# Mutating a nanobody against the fungal mitochondrial 10 kDa heat shock protein

The target, the mitochondrial 10 kDa heat shock protein: MSTLLKSAKSIVPLMDRVLVQRIKAQAKTASGLYLPEKNVEKLNQAEVVAVGPGFTDANGNKVVPQVKVGDQVLIPQFGGSTIKLGNDDEVILFRDAEILAKIAKD

The starting nanobody: EVQLLESGGGEVQPGGSLRLSCAASGFTLSDYILHWYRQAPGKQREWVSTILSGGFTRYAESVKGRFTISRDNAKNTLYLQMSSLRAEDTAVYYCARFDGSAGSPRVWGQGTLVTVKP

A model of the two together, with the target as the first chain:
């Protein structure tokens, strides 16, 4: 189901879902000369922009997503639910388990 | 050098308004996801608001309807318009850019103090 977000106040992921935006590759090398095809592969990196509250499983254990807003993550090349916002923004909704990795900040 | 510098904090009475500014240097602000965070004394830093690179905005539930994030691309400046301020909004407010490139450091401003006094 697609949603028109004309004046959306929030997108609130449910349960173990995570909302990300693909990171736009900035094509400025140290020299400024070149946009290699390697930048296309880096488009499978994303920043977390919203995180669901988690859920309680059948055994009573609280299961929460392991990422938080601002984390950098590696996402699969395909998958997730893509949502086009009413501007130039596009976000993707994943389940926590579908996110491949957090990217270390150090 | 990439830098963020907050300003506009101060003392205000409950119900009052303030506009915070975050001047960006060393990068084009509209190419990135930008955030406001805040940290009250004795508490962990908490997310307040985000503006995506294309302009879509998001807000923490505690500030929805009261705070507005915006930017002025000509001035390379991020804003947080705060209204209907409450005592629990007292905090140091930070703007942040979390670069998407692997290994890039997170960039925080130095913070600006907002105090809501009864």
């Amino acid at each position: 189901m697609s949603t028109l977000l004309k004046s959306a106040k929030s997108i609130v992921p449910l349960m173990d879902r995570v909302l990300v935006q693909r990171i736009k590759a900035q094509a400025k090398t140290a020299s400024g000369l070149y946009l290699p095809e390697k930048n296309v592969e880096k488009l499978n990196q994303a920043e977390v922009v919203a995180v669901g509250p988690g859920f309680t499983d059948a055994n009573g254990n609280k299961v929460v997503p392991q990422v938080k807003v601002g984390d950098q993550v590696l996402i699969p090349q395909f998958g997730g639910s893509t949502i086009k916002l009413g501007n130039d923004d596009e976000v993707i909704l994943f389940r926590d388990a579908e996110i491949l990795a957090k990217i270390a900040k150090d | 050098e990439v830098q963020l510098l907050e300003s506009g904090g101060g003392e205000v009475q409950p119900g009052g308004s303030l506009r915070l500014s975050c001047a960006a240097s060393g990068f084009t602000l509209s190419d990135y996801i930008l955030h406001w965070y805040r940290q009250a004394p004795g508490k962990q830093r908490e997310w307040v608001s985000t503006i995506l690179s294309g302009g879509f905005t998001r807000y923490a539930e505690s500030v929805k309807g009261r705070f507005t994030i915006s930017r002025d691309n000509a001035k390379n400046t991020l804003y947080l318009q705060m209204s209907s301020l409450r005592a629990e909004d007292t905090a140091v407010y930070y703007c942040a850019r979390f670069d998407g490139s692997a290994g890039s450091p997170r960039v925080w401003g130095q913070g600006t103090l907002v105090t809501v006094k009864p």

The site spans several target strands and adjoining loops. The nanobody's Ile33, in CDR1, lies against target Gln21 and Glu47, while CDR2 hydrogen-bonds through its backbone to target Asp89. CDR3 reaches target Gly70, Gln72 and Lys105, and the framework covers target Val69.

All effects on binding are estimated from modeled structures, and none has been tested experimentally. Numbering is sequential along each chain, not an antibody scheme. Each step mutates the parent, the best nanobody so far.

## Step 1: arginine 106 to aspartate

Aspartate here is predicted to weaken binding greatly. Arg106 hydrogen-bonds to the backbone of target Gly70 and rests against target Lys105, despite their like charges. An acid might seem a better neighbor for lysine, but it is shorter and cannot donate that bond, which may be why the variant has no reliable pose.

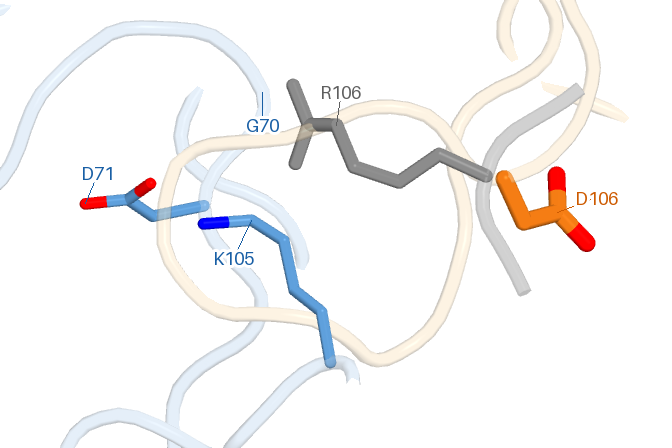
Arginine 106 (gray) to aspartate (orange), overlaid on the parent's pose, with target Gly70, Asp71 and Lys105 (blue). Each close-up shows one of several predicted models, with close polar atoms joined by dashes; the description keeps to bonds found in a majority of the models.

## Step 2: isoleucine 33 to lysine, alanine 102 to threonine

This pair is expected to reduce affinity sharply. Ile33 sits against target Gln21 and Glu47, whereas Ala102 only grazes target Gln45 and Ile103. The variant cannot be placed with confidence. Lost isoleucine packing is the likelier cause, though neither mutation is isolated.

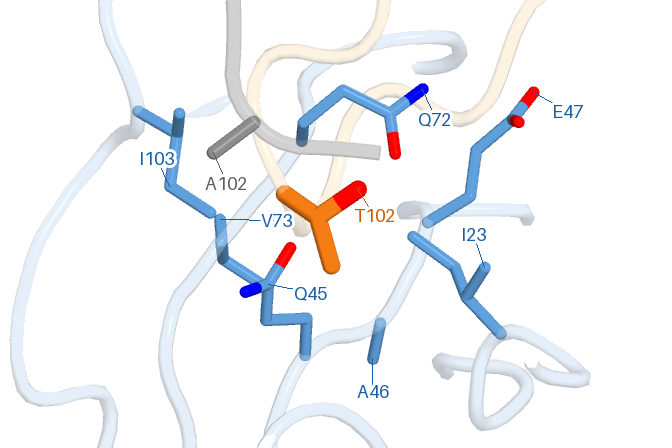
Alanine 102 to threonine, overlaid near target Gln45, Gln72 and Ile103.

## Step 3: tyrosine 59 to lysine, glycine 100 to serine

Together, these mutations are predicted to weaken binding. Tyr59 has no lasting contact, and Gly100 merely brushes target Ile23, Gln45 and Gln72. The new pose is uncertain, and such sparse contacts do not explain the loss.

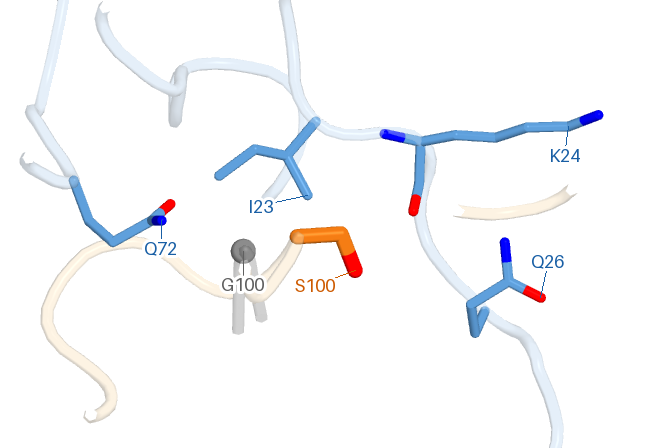
Glycine 100 to serine, overlaid near target Ile23 and Gln72.

## Step 4: phenylalanine 56 to lysine

A large drop in affinity is expected from this lysine. Phe56 lies against target Ala8, Leu85 and Asp89, with a backbone hydrogen bond to the last. No convincing pose emerges, suggesting that a positive charge near the aspartate cannot replace the ring's broad nonpolar face.

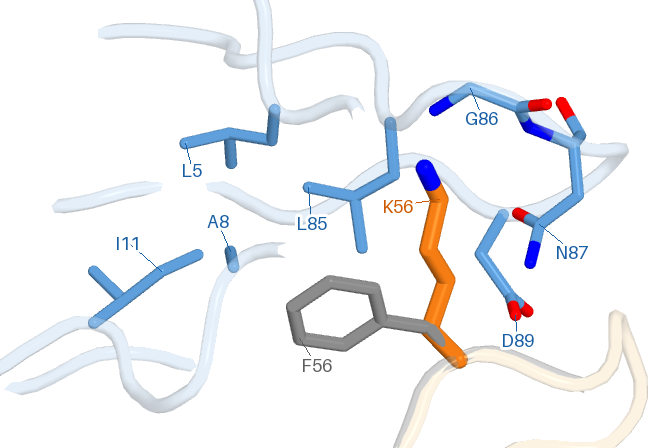
Phenylalanine 56 to lysine, overlaid near target Ala8, Leu85 and Asp89.

## Step 5: arginine 58 to isoleucine

Isoleucine is predicted to strengthen binding, and this variant becomes the parent. Arg58 hydrogen-bonds to the backbones of target Ile11 and Val49 and touches target Ala50. Ile58 trades all that for packing against target Val49, which the nanobody's Ile33 now also reaches. Surrounding this valine with nonpolar side chains appears to be worth more than the hydrogen bonds.

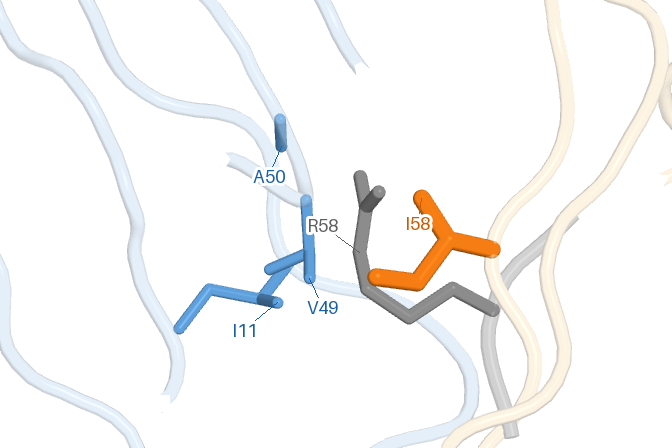
Arginine 58 to isoleucine, with target Ile11, Val49 and Ala50.

## Step 6: isoleucine 33 to glutamine

With glutamine here, predicted binding is far weaker. Ile33 contacts target Gln21, Glu47 and Val49, while the variant lacks a dependable pose. Although two of those neighbors are polar, the isoleucine probably uses their hydrocarbon portions, which an amide would match poorly.

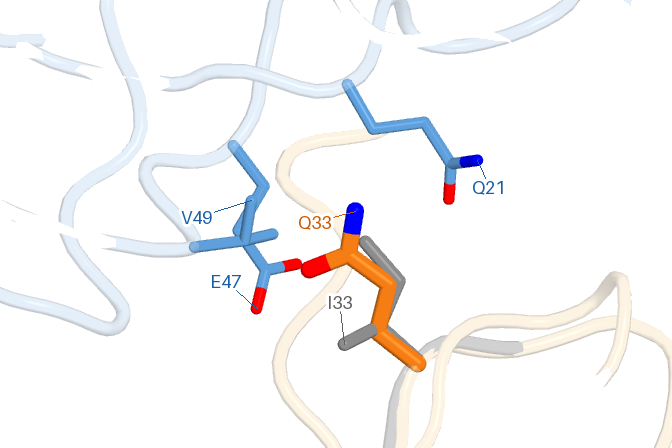
Isoleucine 33 to glutamine, overlaid near target Gln21, Glu47 and Val49.

## Step 7: isoleucine 33 to alanine, arginine 106 to threonine

Affinity is expected to fall steeply with this combination, and the pose is unresolved. Alanine is probably too small to span target Gln21, Glu47 and Val49, and threonine may not reach target Gly70 as arginine does. Either could contribute.

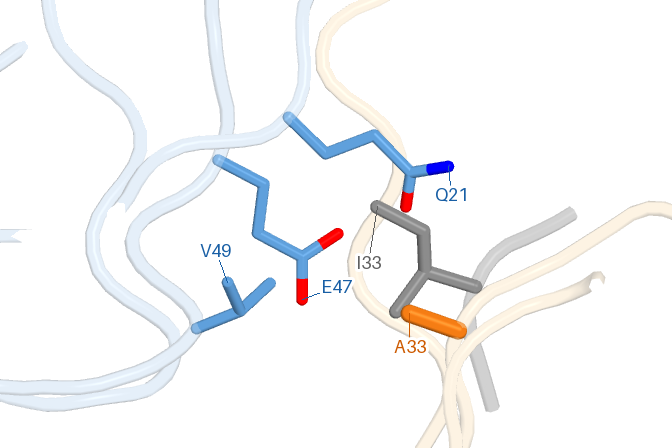
Isoleucine 33 to alanine, with target Gln21, Glu47 and Val49.

## Step 8: arginine 106 to methionine

Methionine is expected to reduce affinity. It touches target Gly70 but gives up arginine's hydrogen bond there and its contact with target Lys105. Elsewhere in CDR3, Phe98 moves from target Gly70 to Gln72, and the nanobody's Gly103 gains a backbone hydrogen bond to that glutamine. These gains and the relief of charge repulsion apparently do not cover the losses.

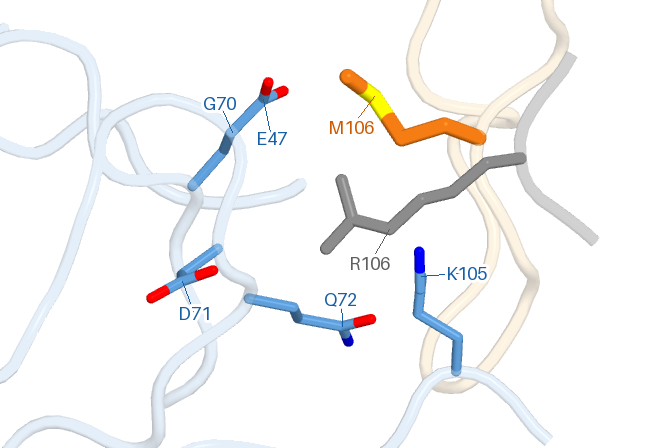
Arginine 106 to methionine, with target Gly70, Gln72 and Lys105.

## Step 9: phenylalanine 56 to methionine

This mutation is predicted to weaken binding severely. In the current parent, the ring fits against target Lys9, Ser10, Ile11, Leu85 and Asp89. Flexible methionine yields no trustworthy pose, so the ring's shape probably matters as well as its hydrophobicity.

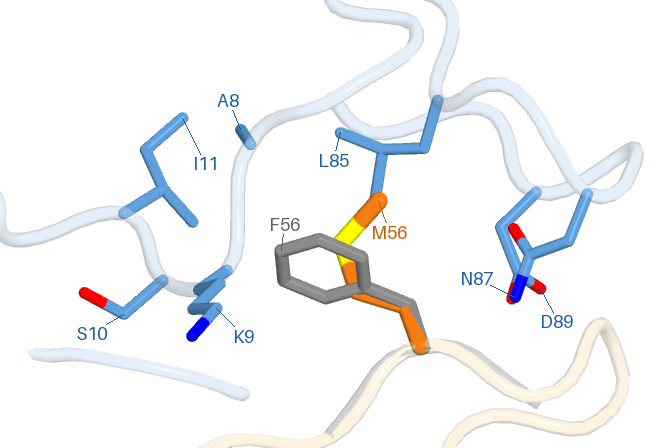
Phenylalanine 56 to methionine, overlaid near target Lys9, Ser10, Ile11 and Leu85.

## Step 10: proline 105 to glycine

Glycine is expected to enhance affinity and is carried forward alongside Ile58. Neither residue makes a steady contact with the target, so the contacts offer no explanation. Removing proline's backbone restriction may let CDR3 settle more comfortably.

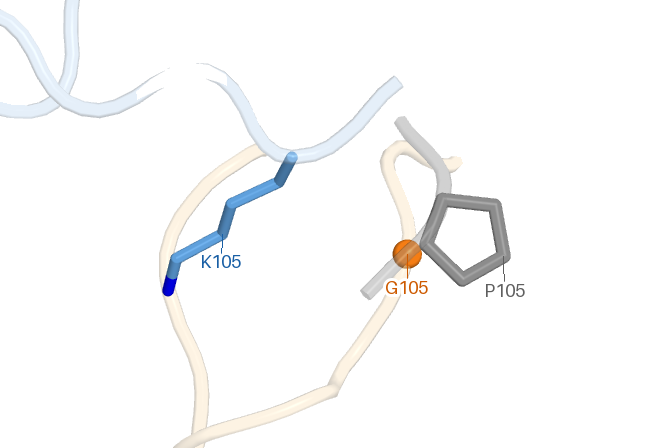
Nanobody proline 105 to glycine, with target Lys105.

## Step 11: phenylalanine 56 to serine

Much weaker binding is predicted for serine. Ser56 keeps the backbone bond and packing with target Asp89 and adds hydrogen bonds to target Asn87 and Asp89. However, the pose shifts, and the contacts with target Lys9, Ser10, Ile11 and Leu85 disappear. The new bonds seem a poor exchange for the ring.

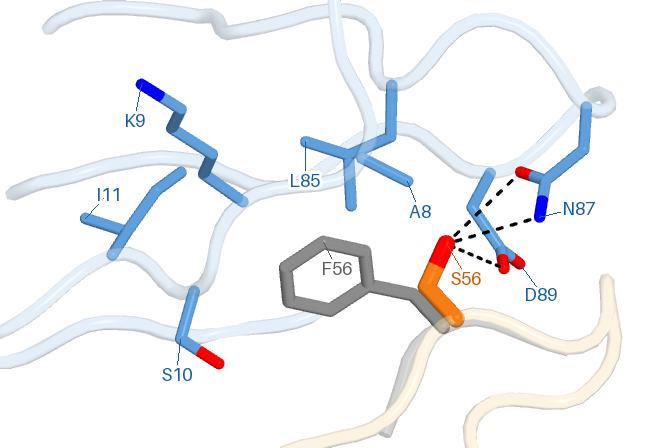
Phenylalanine 56 to serine, with target Leu85, Asn87 and Asp89.

## Step 12: isoleucine 33 to lysine, phenylalanine 98 to lysine

The two lysines are expected to reduce affinity greatly. In the parent, Ile33 covers target Gln21, Glu47 and Val49, and Phe98 lies on target Gly70. The variant has no clear placement, plausibly because burying charges is costly, but the two effects cannot be separated.

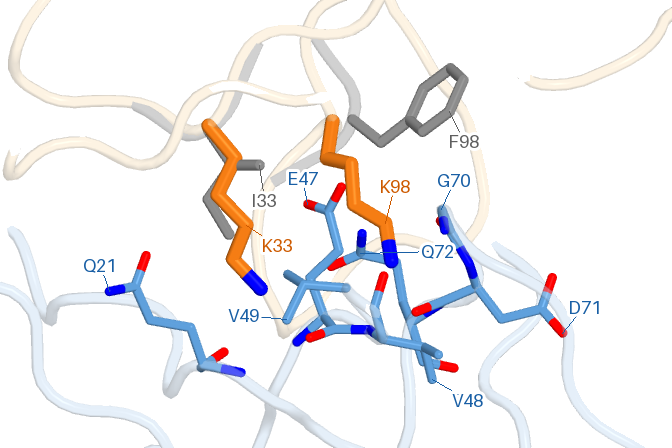
Isoleucine 33 and phenylalanine 98 to lysine, overlaid near target Glu47, Val49 and Gly70.

## Step 13: glycine 54 to asparagine

Asparagine is predicted to weaken binding by a wide margin. Gly54 hydrogen-bonds through its backbone to target Asp89, and the variant's pose is too uncertain to say whether that bond survives. The contacts leave the cause open.

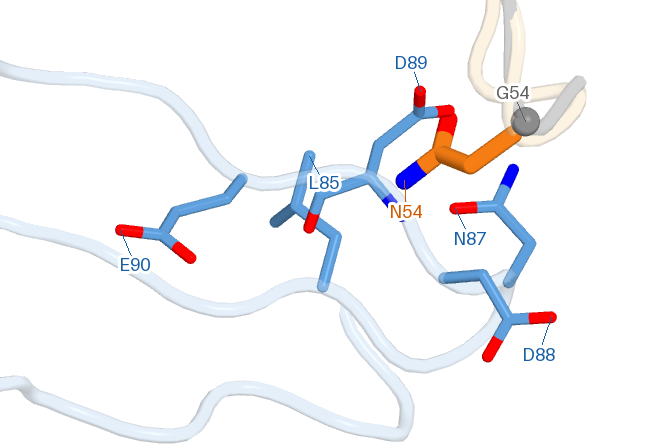
Glycine 54 to asparagine, overlaid near target Asn87, Asp88 and Asp89.

## Step 14: serine 53 to arginine, arginine 106 to glutamine

This pair is predicted to strengthen binding, and both mutations join the parent. Ser53 only skims target Gln21, Lys24 and Asp89. Arg53 lies along target Gln21 and Lys24, makes a backbone hydrogen bond to that glutamine, and bonds to the backbone of target Arg22. The nanobody's Asp31 also gains packing and a salt bridge with target Lys24.

Meanwhile, the nanobody's Arg106, by now salt-bridged to the target's C-terminal Asp106, gives way to a glutamine resting against target Lys105. The added contacts suggest Arg53 contributes, but neither mutation is tried alone.

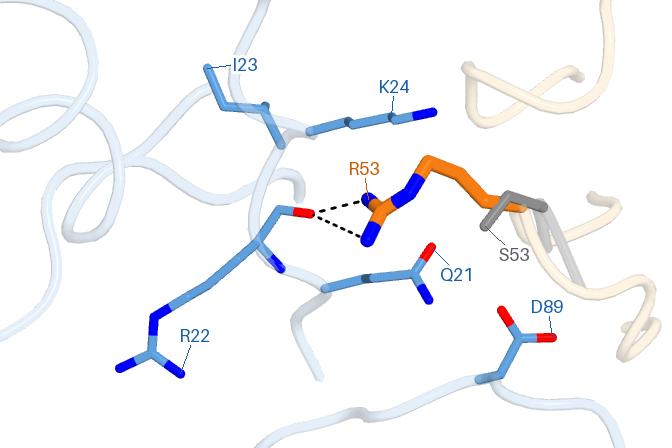
Serine 53 to arginine, with target Gln21, Arg22 and Lys24.

## Step 15: glycine 54 to arginine

Arginine is expected to leave affinity about unchanged, so the parent keeps glycine. Arg54 preserves the backbone bond to target Asp89 and adds packing against target Asn87, Asp88 and Asp89, without evident benefit. Since arginine fits, bulk alone is unlikely to explain the asparagine result, although the parents differ.

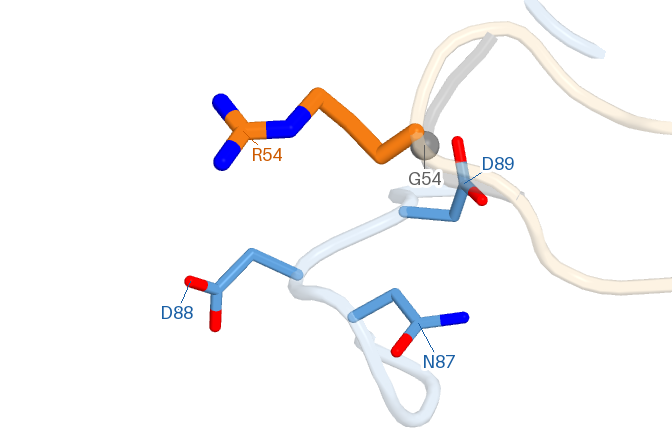
Glycine 54 to arginine, with target Asn87, Asp88 and Asp89.

## Step 16: leucine 52 to arginine, arginine 53 to glutamate

A large loss of affinity is expected from these mutations. Leu52 nestles among target Gln21, Val49 and Asp89, and Arg53 donates a hydrogen bond to the backbone of target Arg22. The variant, which has no reliable pose, both introduces charge at a packing position and removes that donor. Either could be responsible.

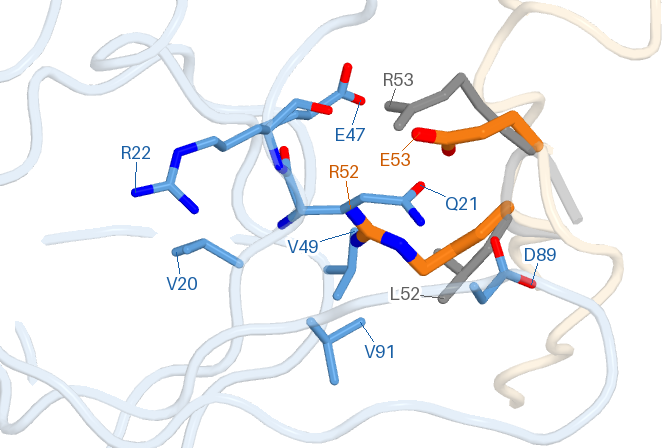
Leucine 52 to arginine and arginine 53 to glutamate, overlaid near target Gln21, Arg22 and Val49.

## What the target asks of a binder

The best design overall comes from step 14 and is predicted to bind far more strongly than the start, with a confidently modeled interface. It carries serine 53 to arginine, arginine 58 to isoleucine, proline 105 to glycine and arginine 106 to glutamine.

Its sequence: EVQLLESGGGEVQPGGSLRLSCAASGFTLSDYILHWYRQAPGKQREWVSTILRGGFTIYAESVKGRFTISRDNAKNTLYLQMSSLRAEDTAVYYCARFDGSAGSGQVWGQGTLVTVKP

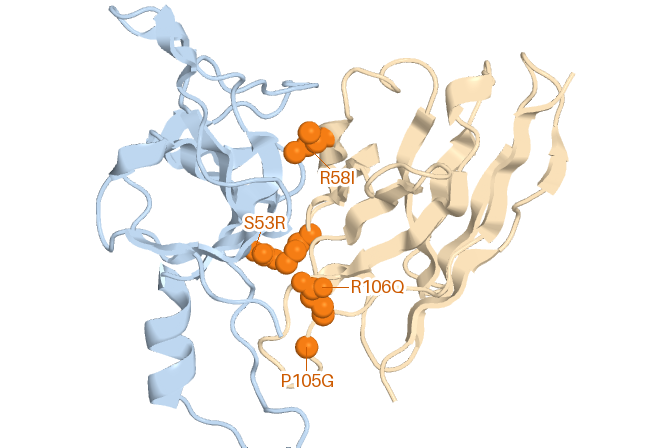
The whole final complex, with the target pale blue, the nanobody pale orange and the mutated side chains as orange spheres.

The predictions favor aliphatic side chains around target Val49, supplied by Ile33, Leu52 and Ile58, and a phenylalanine at nanobody position 56 against target Lys9, Ser10 and Leu85. Polar contacts surround this core: the CDR2 backbone bonds to target Asp89, His35 to target Glu47, and Tyr37 to the backbone of target Val69. Trp47 and Phe98 add aromatic packing against target Val69 and Gly70, respectively.

The models also favor glycine at nanobody position 105, and Arg53 reaching target Gln21, Arg22 and Lys24 in combination with the nanobody's Gln106. Position 54 accepts glycine or arginine. The predictions argue against glutamine at nanobody position 33, asparagine at 54, lysine, methionine or serine at 56, and aspartate or methionine at 106. Charges at the packing positions 33, 52 and 98 also look unfavorable, though that evidence comes only from paired mutations.